# A nanobody against a jacalin-type lectin, substitution by substitution

The target is a jacalin-type lectin domain-containing protein from Flavobacteriales.

Target sequence: MNHYIIKSIGGGGGSLFDMSTVQSVGIHAGKYVDQIIINGVTHGGGGGDNDGTLILEDDEFVERIDYRAGKYIDYIKFTTNKNRSIAGGGRGGSENTIDGKLIAISGQSGEYVDSLNFLLETN

Starting nanobody, numbered sequentially rather than by an antibody scheme: QWQLVESGGGLVQAGGSLRLSCTASGFIFNILMMGWYRQTAGNEREWVAFIFADGATLYADSVKGRFTISRDNAKNTVYLQMNSLKPEDTAVYYCAALGRTSPGLSWGQGTPVTVSS

Folding the sequences together gives this model.
Amino acid sequence: MNHYIIKSIGGGGGSLFDMSTVQSVGIHAGKYVDQIIINGVTHGGGGGDNDGTLILEDDEFVERIDYRAGKYIDYIKFTTNKNRSIAGGGRGGSENTIDGKLIAISGQSGEYVDSLNFLLETN
Amino acid sequence: QWQLVESGGGLVQAGGSLRLSCTASGFIFNILMMGWYRQTAGNEREWVAFIFADGATLYADSVKGRFTISRDNAKNTVYLQMNSLKPEDTAVYYCAALGRTSPGLSWGQGTPVTVSS
């Protein structure tokens, strides 16, 4: 039986972006996560270094999210069931872990990514 | 604050069809995802279907091929077309939505569906 949960991280600033299923994830980051790029659509500001893009293969999904957050998303790492990952950001905030199959992402952004909401399947 | 209002439930014979509707009303901002859950007495709410703002859909295995979720974004309304109904589909059906300001799902009051053999 599949259970679905919503996990939210980060602060209340910025403007909302719509929830999308995930086929690819990109990150630009420095001290904070400046941009998250979901299926080629950019959310956030123009700063940060390009930390790359993870394009999910067939039968591949993100199963673990490590993060640091406060007012903004300080750091985020997505790790897949095929042990591939993408990460970016700084050392601010406290480290936390979310386990589950990532289905979809929404959030809020402005100059940075302020917050993220994850729809997760758990068993 | 906004509310979810379901309609369309009722009594139907096995093999029949029903269409459920759910409208978000009130001060509505940025509904990101809508969907349906169902619940029988003494059990957890069981996920049925989601539809996302980008139009993607997800279905529970137990309803794939029989149920179709659709959305009218102009009306903030989601529909659940339920075909080939079985007695096992008997439940209270709840609309669910994820909005901008909430980390969790918001719920409607529920609409009962009874499928008789």
């Amino acid at each position: 039986m599949n259970h679905y949960i919503i996990k939210s991280i980060g602060g209340g600033g910025g403007s909302l972006f719509d929830m999308s299923t995930v086929q690819s994830v990109g990150i630009h980051a420095g001290k904070y996560v400046d941009q998250i790029i979901i299926n080629g659509v950019t959310h956030g500001g123009g700063g940060g270094d390009n930390d790359g893009t993870l394009i999910l293969e067939d039968d591949e999904f993100v199963e673990r999210i490590d993060y640091r957050a406060g007012k903004y998303i300080d750091y985020i790492k997505f790790t897949t069931n095929k042990n591939r990952s993408i990460a970016g950001g700084g050392r601010g905030g406290s480290e936390n872990t979310i386990d589950g199959k990532l289905i979809a992402i929404s959030g809020q952004s402005g100059e940075y990514v302020d917050s993220l909401n994850f729809l997760l399947e758990t068993n | 604050q906004w509310q979810l209002v379901e309609s369309g439930g009722g009594l139907v014979q096995a093999g029949g069809s029903l269409r459920l509707s759910c409208t978000a009303s009130g001060f509505i901002f940025n509904i990101l995802m809508m969907g349906w859950y169902r619940q029988t007495a003494g059990n957890e709410r069981e996920w049925v279907a989601f539809i996302f703002a980008d139009g993607a859909t997800l279905y529970a295995d137990s309803v794939k091929g029989r149920f179709t979720i659709s959305r009218d974004n102009a009306k903030n309304t989601v529909y659940l077309q339920m075909n080939s109904l079985k007695p096992e589909d008997t439940a209270v059906y709840y609309c669910a939505a994820l909005g901008r300001t909430s980390p969790g799902l918001s719920w409607g009051q529920g609409t009962p569906v009874t499928v008789s053999s």

All structures and outcomes here are computed predictions of the interface, and none has been measured at the bench.

## CDR2 and the target surface around M19

The first mutant, F52→P in the binder's CDR2, comes out behind the starting design, our initial template, in the prediction. F52 lies against target M19, T21, I103, A104 and L119, a largely nonpolar patch well suited to a phenyl ring. Proline removes that ring and constrains the backbone, and either change could explain why the binder is no longer placed with confidence.

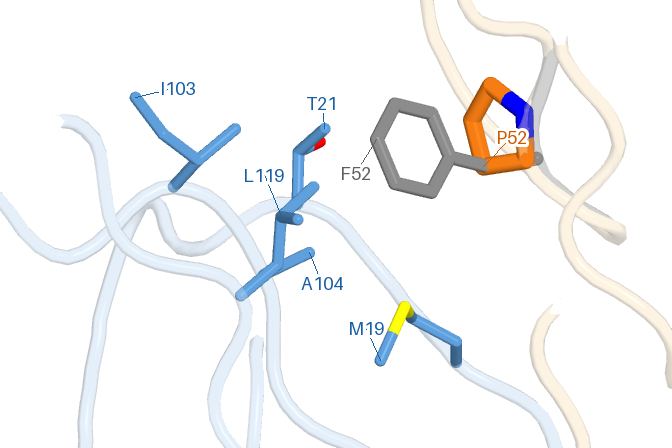
F52→P overlaid on the template's pose, with the old side chain gray, the new one orange and target M19, T21, I103, A104 and L119 blue. Dashes in these pictures mark polar contacts in a single prediction; the description keeps to bonds found in a majority of the models.

D54→G + P103→T also falls behind. In the template, D54 rests on target S20, while P103 in CDR3 only grazes target I6. The mutant has no reliable pose, and the two effects cannot be separated.

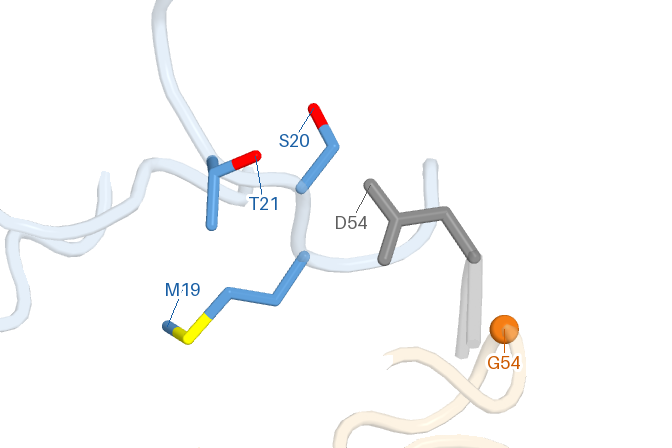
D54→G beside target M19, S20 and T21.

With F52→L + R100→P + L105→P, the prediction again puts the mutant behind. Binder F52 loses its ring and R100 loses the side chain that lay on target L16, whereas L105 had no lasting contact. Leucine may underfill the patch around target M19, but the placement is too uncertain to tell.

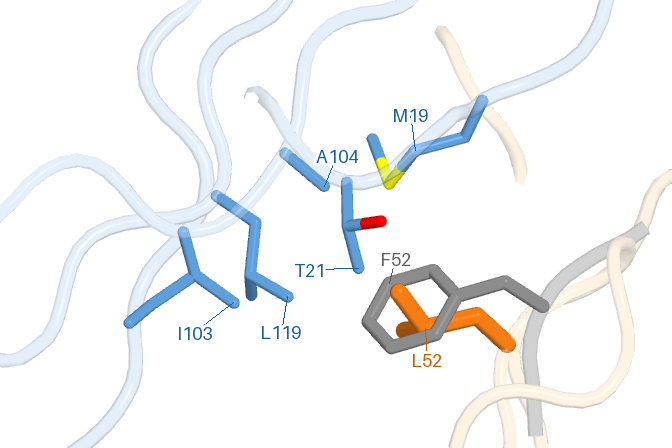
F52→L among target M19, T21, I103, A104 and L119.

D54→Y alone comes out behind. A bulky aromatic replaces the short acid next to target S20, and the docking becomes uncertain. This turn of CDR2 may have little room for a ring.

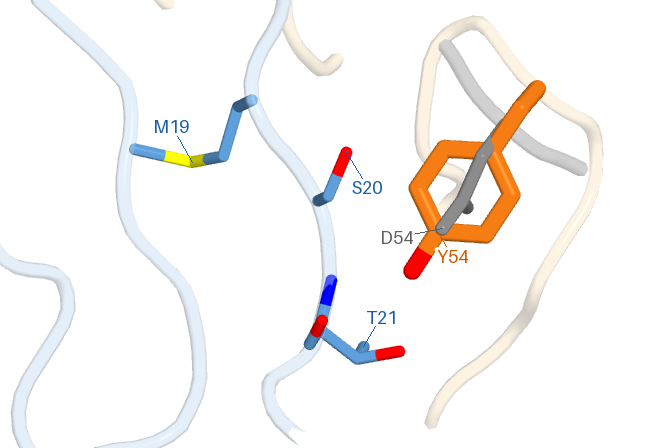
D54→Y overlaid on the template's pose, near target M19, S20 and T21.

A53→Y finishes about level with the template and is not kept. The alanine's methyl group touches target D18. No dependable pose emerges with tyrosine, so the contacts do not explain the tie.

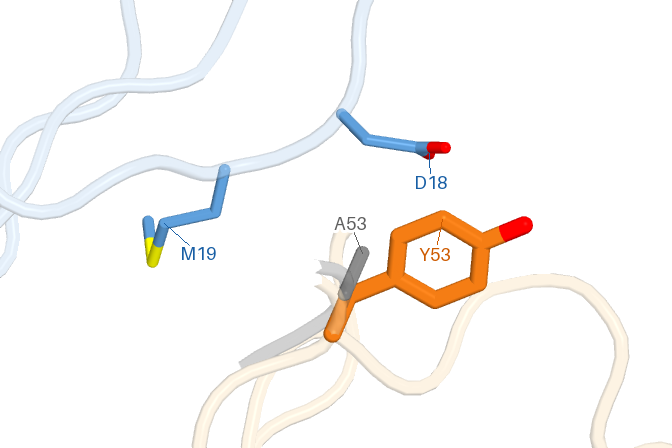
A53→Y next to target D18 and M19.

## CDR1 and the aromatic residues of CDR2

M33→K, in CDR1, lands behind. The methionine has no persistent contact with the target, yet the lysine mutant cannot be placed reliably. Perhaps a charge is unwelcome so near the nonpolar interface, or it disturbs the binder's own packing.

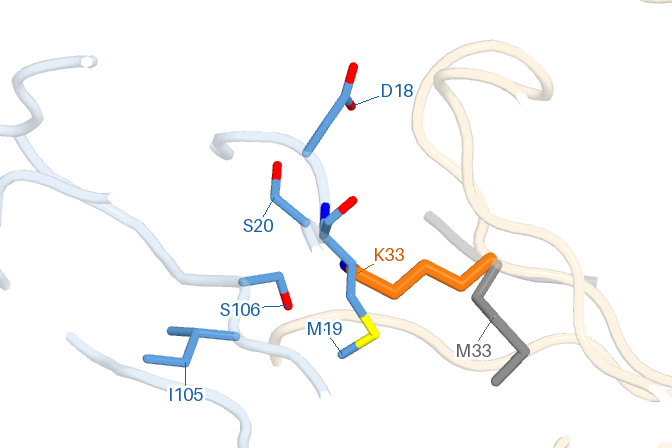
M33→K overlaid on the template's pose, with target D18, M19, S20, I105 and S106.

N30→G + L105→T leaves the prediction essentially unchanged, and the template stays. Glycine gives up the asparagine's contact with target L16, while binder position 105 makes no steady contact either way. That asparagine contact therefore seems to contribute little here.

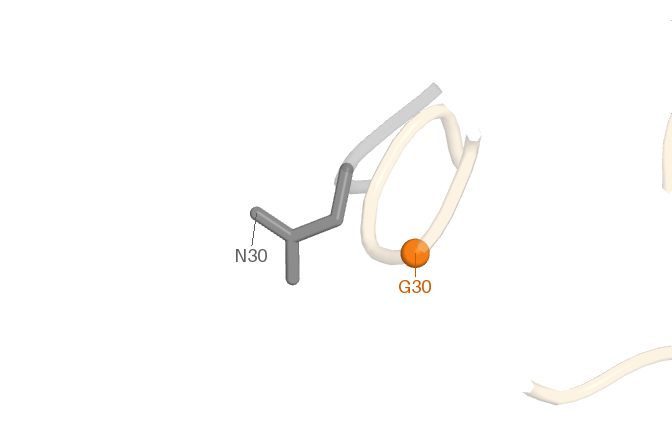
N30→G, with the template overlaid on the mutant's pose.

F50→I + F52→Y comes out behind. Isoleucine removes the ring that meets target Y4, and tyrosine adds a hydroxyl to the ring on the nonpolar patch around target M19. Either could be costly, and there is no trustworthy pose to decide between them.

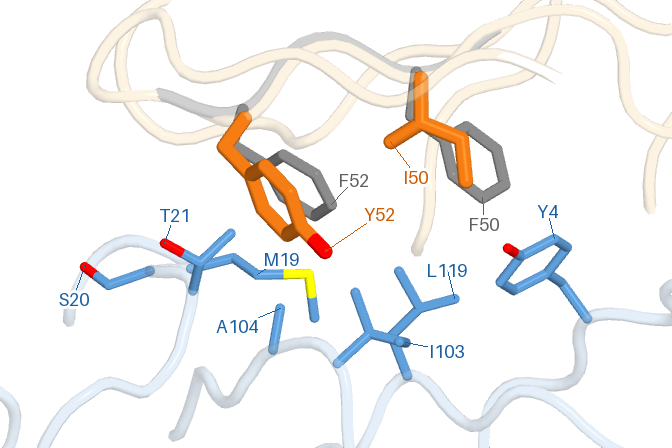
F50→I + F52→Y overlaid on the template's pose, with target residues including Y4, M19, T21 and L119.

## The loops along target L16 to T21

A53→S + D54→G + R100→P comes out far ahead in the prediction and becomes the template. Binder S53 still sits against target D18, but now hydrogen-bonds to it and to the backbone of target M19. Binder G54 trades the aspartate's contact with target S20 for a backbone-to-backbone hydrogen bond with target M19. P100 lies on target L16, as the arginine did.

My reading is that serine supplies a compact hydrogen-bonding group while glycine lets the turn approach the target's main chain. No substitution can take sole credit, and both D54→G and R100→P have already appeared in mutants that fell behind.

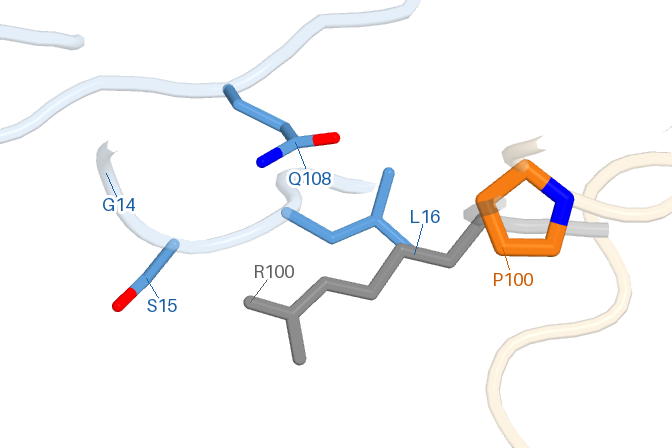
R100→P beside target G14, S15, L16 and Q108.

G54→E + A56→N drops behind this new template. Glutamate rests on target S20, much as aspartate did, and binder positions 53 and 54 both lose their hydrogen bonds to the backbone of target M19. N56 only brushes target T21, where alanine sat snugly. A side chain at 54 plausibly holds the turn away, though the asparagine may contribute.

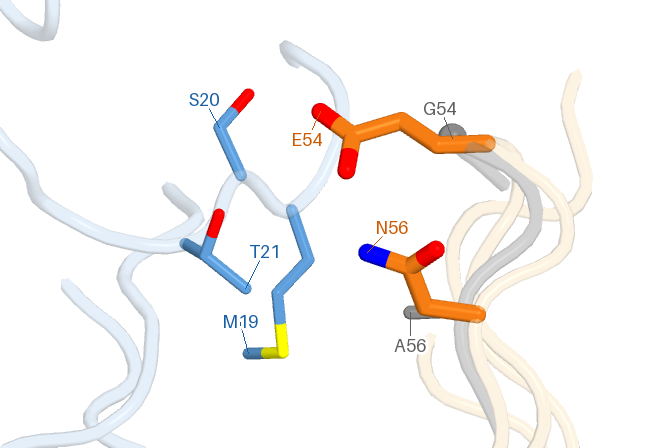
G54→E + A56→N near target M19, S20 and T21, with the template overlaid on the mutant's pose.

The prediction puts N30→M + S53→E + A56→S far behind. The original residues meet target L16, D18 and T21 respectively, and the mutant has no well-defined pose. I suspect the glutamate, which would replace the serine's hydrogen bonds with a negative charge beside target D18, but it is not tested alone.

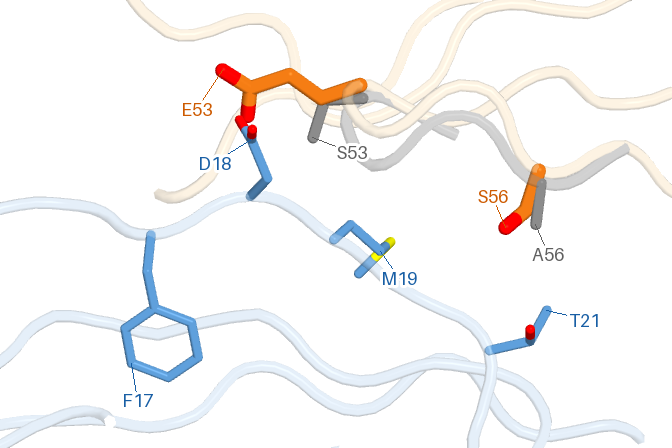
S53→E + A56→S overlaid on the template's pose, with target F17, D18, M19 and T21.

N30→V + L32→W comes out behind. Valine keeps the contact with target L16. At binder position 32, leucine touches target L16, M19 and S106; tryptophan leaves L16, reaches target I6 and N117, and hydrogen-bonds to target S106. These contacts look reasonable and do not explain the setback.

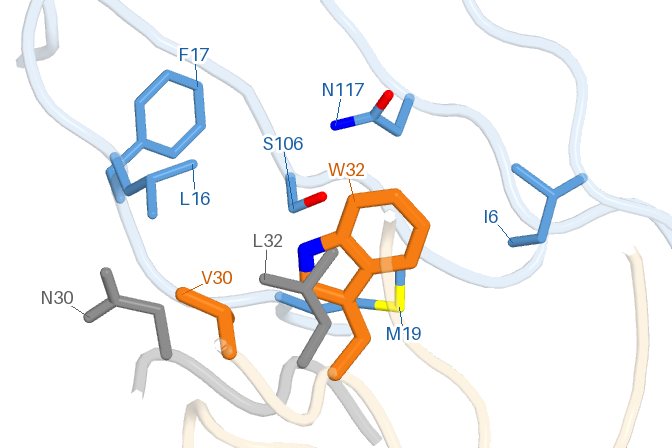
N30→V + L32→W among target I6, L16, F17, M19, S106 and N117.

N30→F + G54→E + L98→I ends up far behind. In the template, N30 touches target L16, G54 bonds to the target backbone and L98 meets target I6. The mutant's placement is unresolved, although a second loss involving E54 fits the idea that this turn needs glycine.

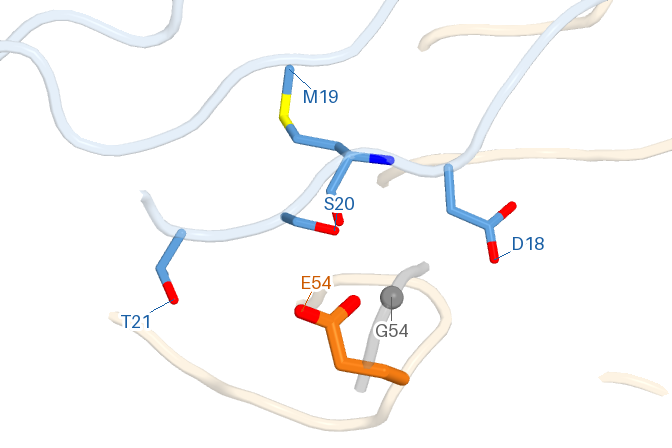
G54→E alongside target D18, M19, S20 and T21.

N30→R + F52→M + L98→I falls far behind as well. The binder adopts a different pose, with R30 off target L16. M52 touches target D18 and M19, giving up the ring's reach to target T21, A104 and L119, while I98 leaves target I6 and merely skims nearby residues. Losing the ring may unseat the binder, though the other substitutions could share the blame.

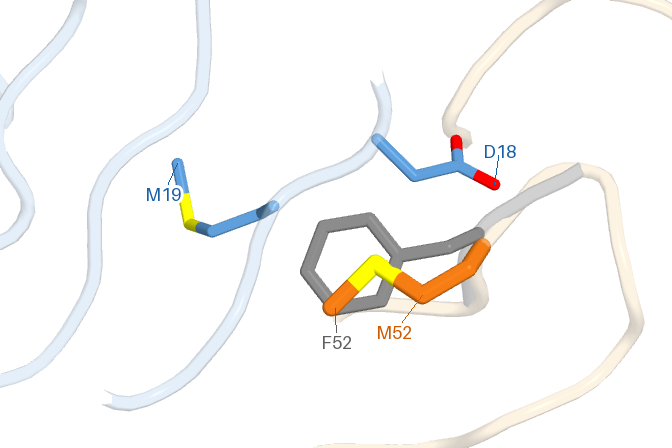
F52→M by target D18 and M19, with the template overlaid on the mutant's pose.

## The target's strands and the surrounding binder loops

M33→L + P100→R comes out roughly even and is not carried forward. Leucine settles on target L119, which methionine only grazed, and arginine exchanges the proline's contact with target L16 for a hydrogen bond to target Q108. Unless these effects offset each other, proline is dispensable, which points to CDR2 as the source of the earlier gain.

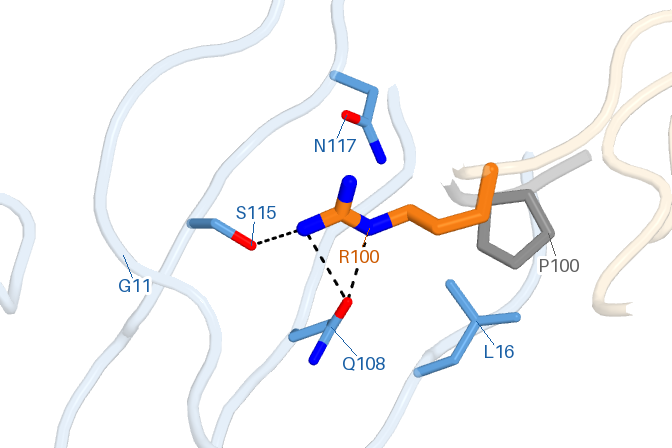
P100→R with target G11, L16, Q108, S115 and N117.

L98→Y moves far ahead in the prediction and is the new template. Tyrosine preserves the leucine's contact with target I6, extends to target M19 and N117, and hydrogen-bonds to the latter. Here the gain belongs to a single substitution. The likely reason is that the ring covers nonpolar side chains while the hydroxyl finds a polar partner on the same face of the sheet.

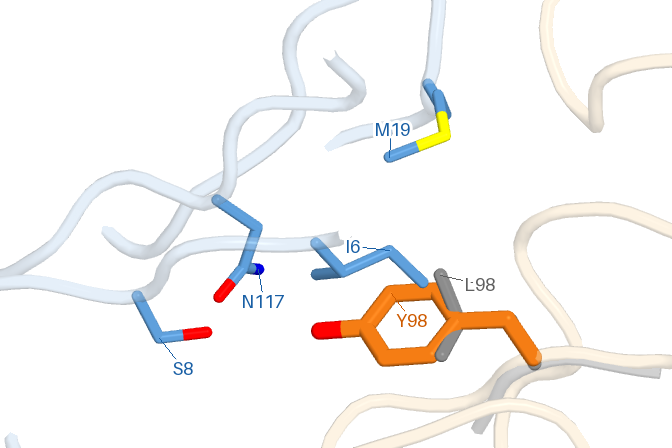
L98→Y among target I6, S8, M19 and N117.

F52→L + P103→E comes out behind. Of the phenylalanine's partners, leucine retains only target M19, and binder position 103 has no stable contact before or after. The loosening spreads, as binder F50 loses target L119, A56 loses target T21 and Y98 loses target M19. This suggests that the F52 ring helps seat its neighbours too.

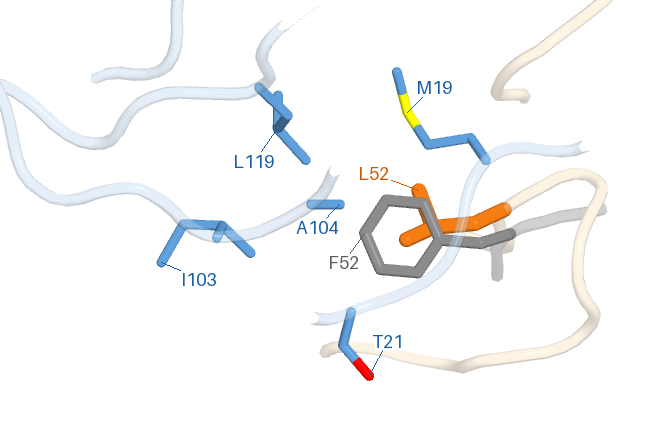
F52→L with target M19, T21, I103, A104 and L119.

N30→W + G54→W finishes far behind. Large indoles replace the asparagine on target L16 and the glycine bonded to target M19, and no convincing pose remains. Crowding at 54 would agree with the tyrosine and glutamate results there, but W30 cannot be excluded.

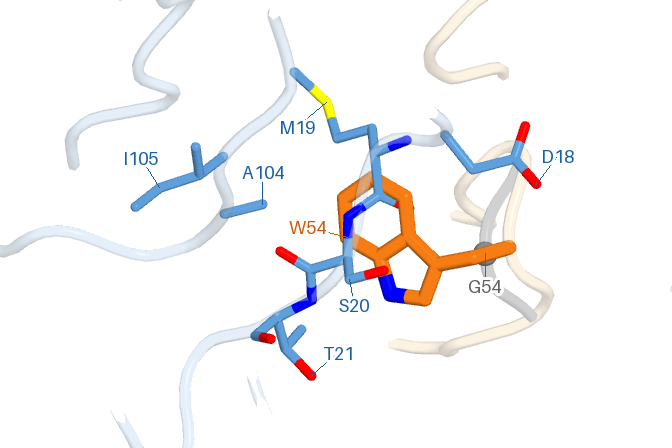
G54→W overlaid on the template's pose, near target D18, M19, S20, T21, A104 and I105.

T101→N + P103→E comes out ahead and is kept. Neither CDR3 position contacts the target consistently, before or after. The gains appear elsewhere: binder M33 packs against target M19, framework E44 hydrogen-bonds to target H3, and Y98 adds a hydrogen bond to target S8. The effect seems indirect, perhaps through loop shape, and cannot be assigned to either substitution. It also makes F52→L the likelier cause of the earlier loss involving E103.

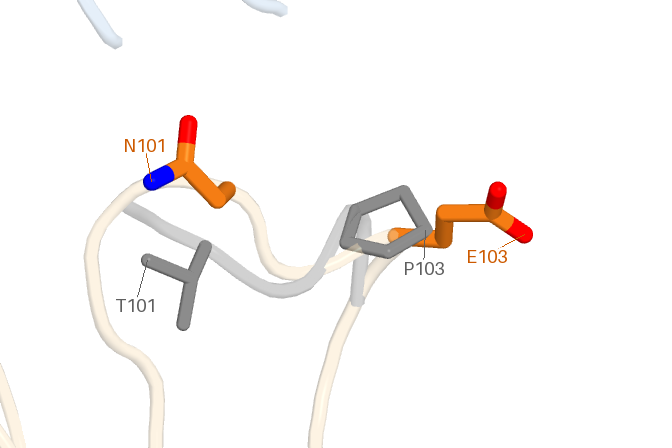
T101→N + P103→E in the binder.

## The whole interface

The best design carries A53→S + D54→G + L98→Y + R100→P + T101→N + P103→E. It comes out far ahead of the start, with a confidently predicted interface.

Its sequence: QWQLVESGGGLVQAGGSLRLSCTASGFIFNILMMGWYRQTAGNEREWVAFIFSGGATLYADSVKGRFTISRDNAKNTVYLQMNSLKPEDTAVYYCAAYGPNSEGLSWGQGTPVTVSS

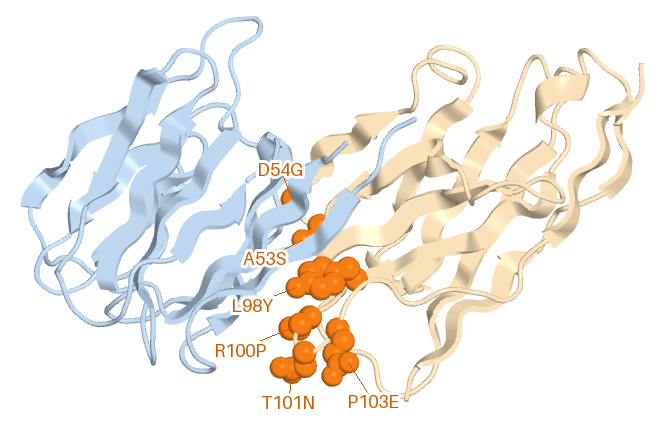
The final complex, with the target pale blue, the binder pale orange and the side chains that differ from the start as orange spheres.

The predictions favor a binder built around target M19, engaging both its side chain and its backbone. Phenylalanine at binder position 52 covers target M19, T21, A104 and L119. Serine at 53 and glycine at 54 make a compact turn that hydrogen-bonds to target D18 and the M19 main chain. Tyrosine at 98 spans target I6 and M19 while bonding to target S8 and N117.

Around this core, binder L32 and M33 add nonpolar packing, W47 and F50 meet target Y4, and the small A56 fits against target T21. Binder positions 30 and 100, by target L16, appear more tolerant, and the pair N101 and E103 is favored without steady contact.

The changes to avoid, on these predictions, are replacing F52, adding bulk or charge at 54 and putting lysine at 33. Glutamate at 53, tryptophan at 32 and isoleucine at 98 also look unfavorable, though each is seen only alongside other substitutions.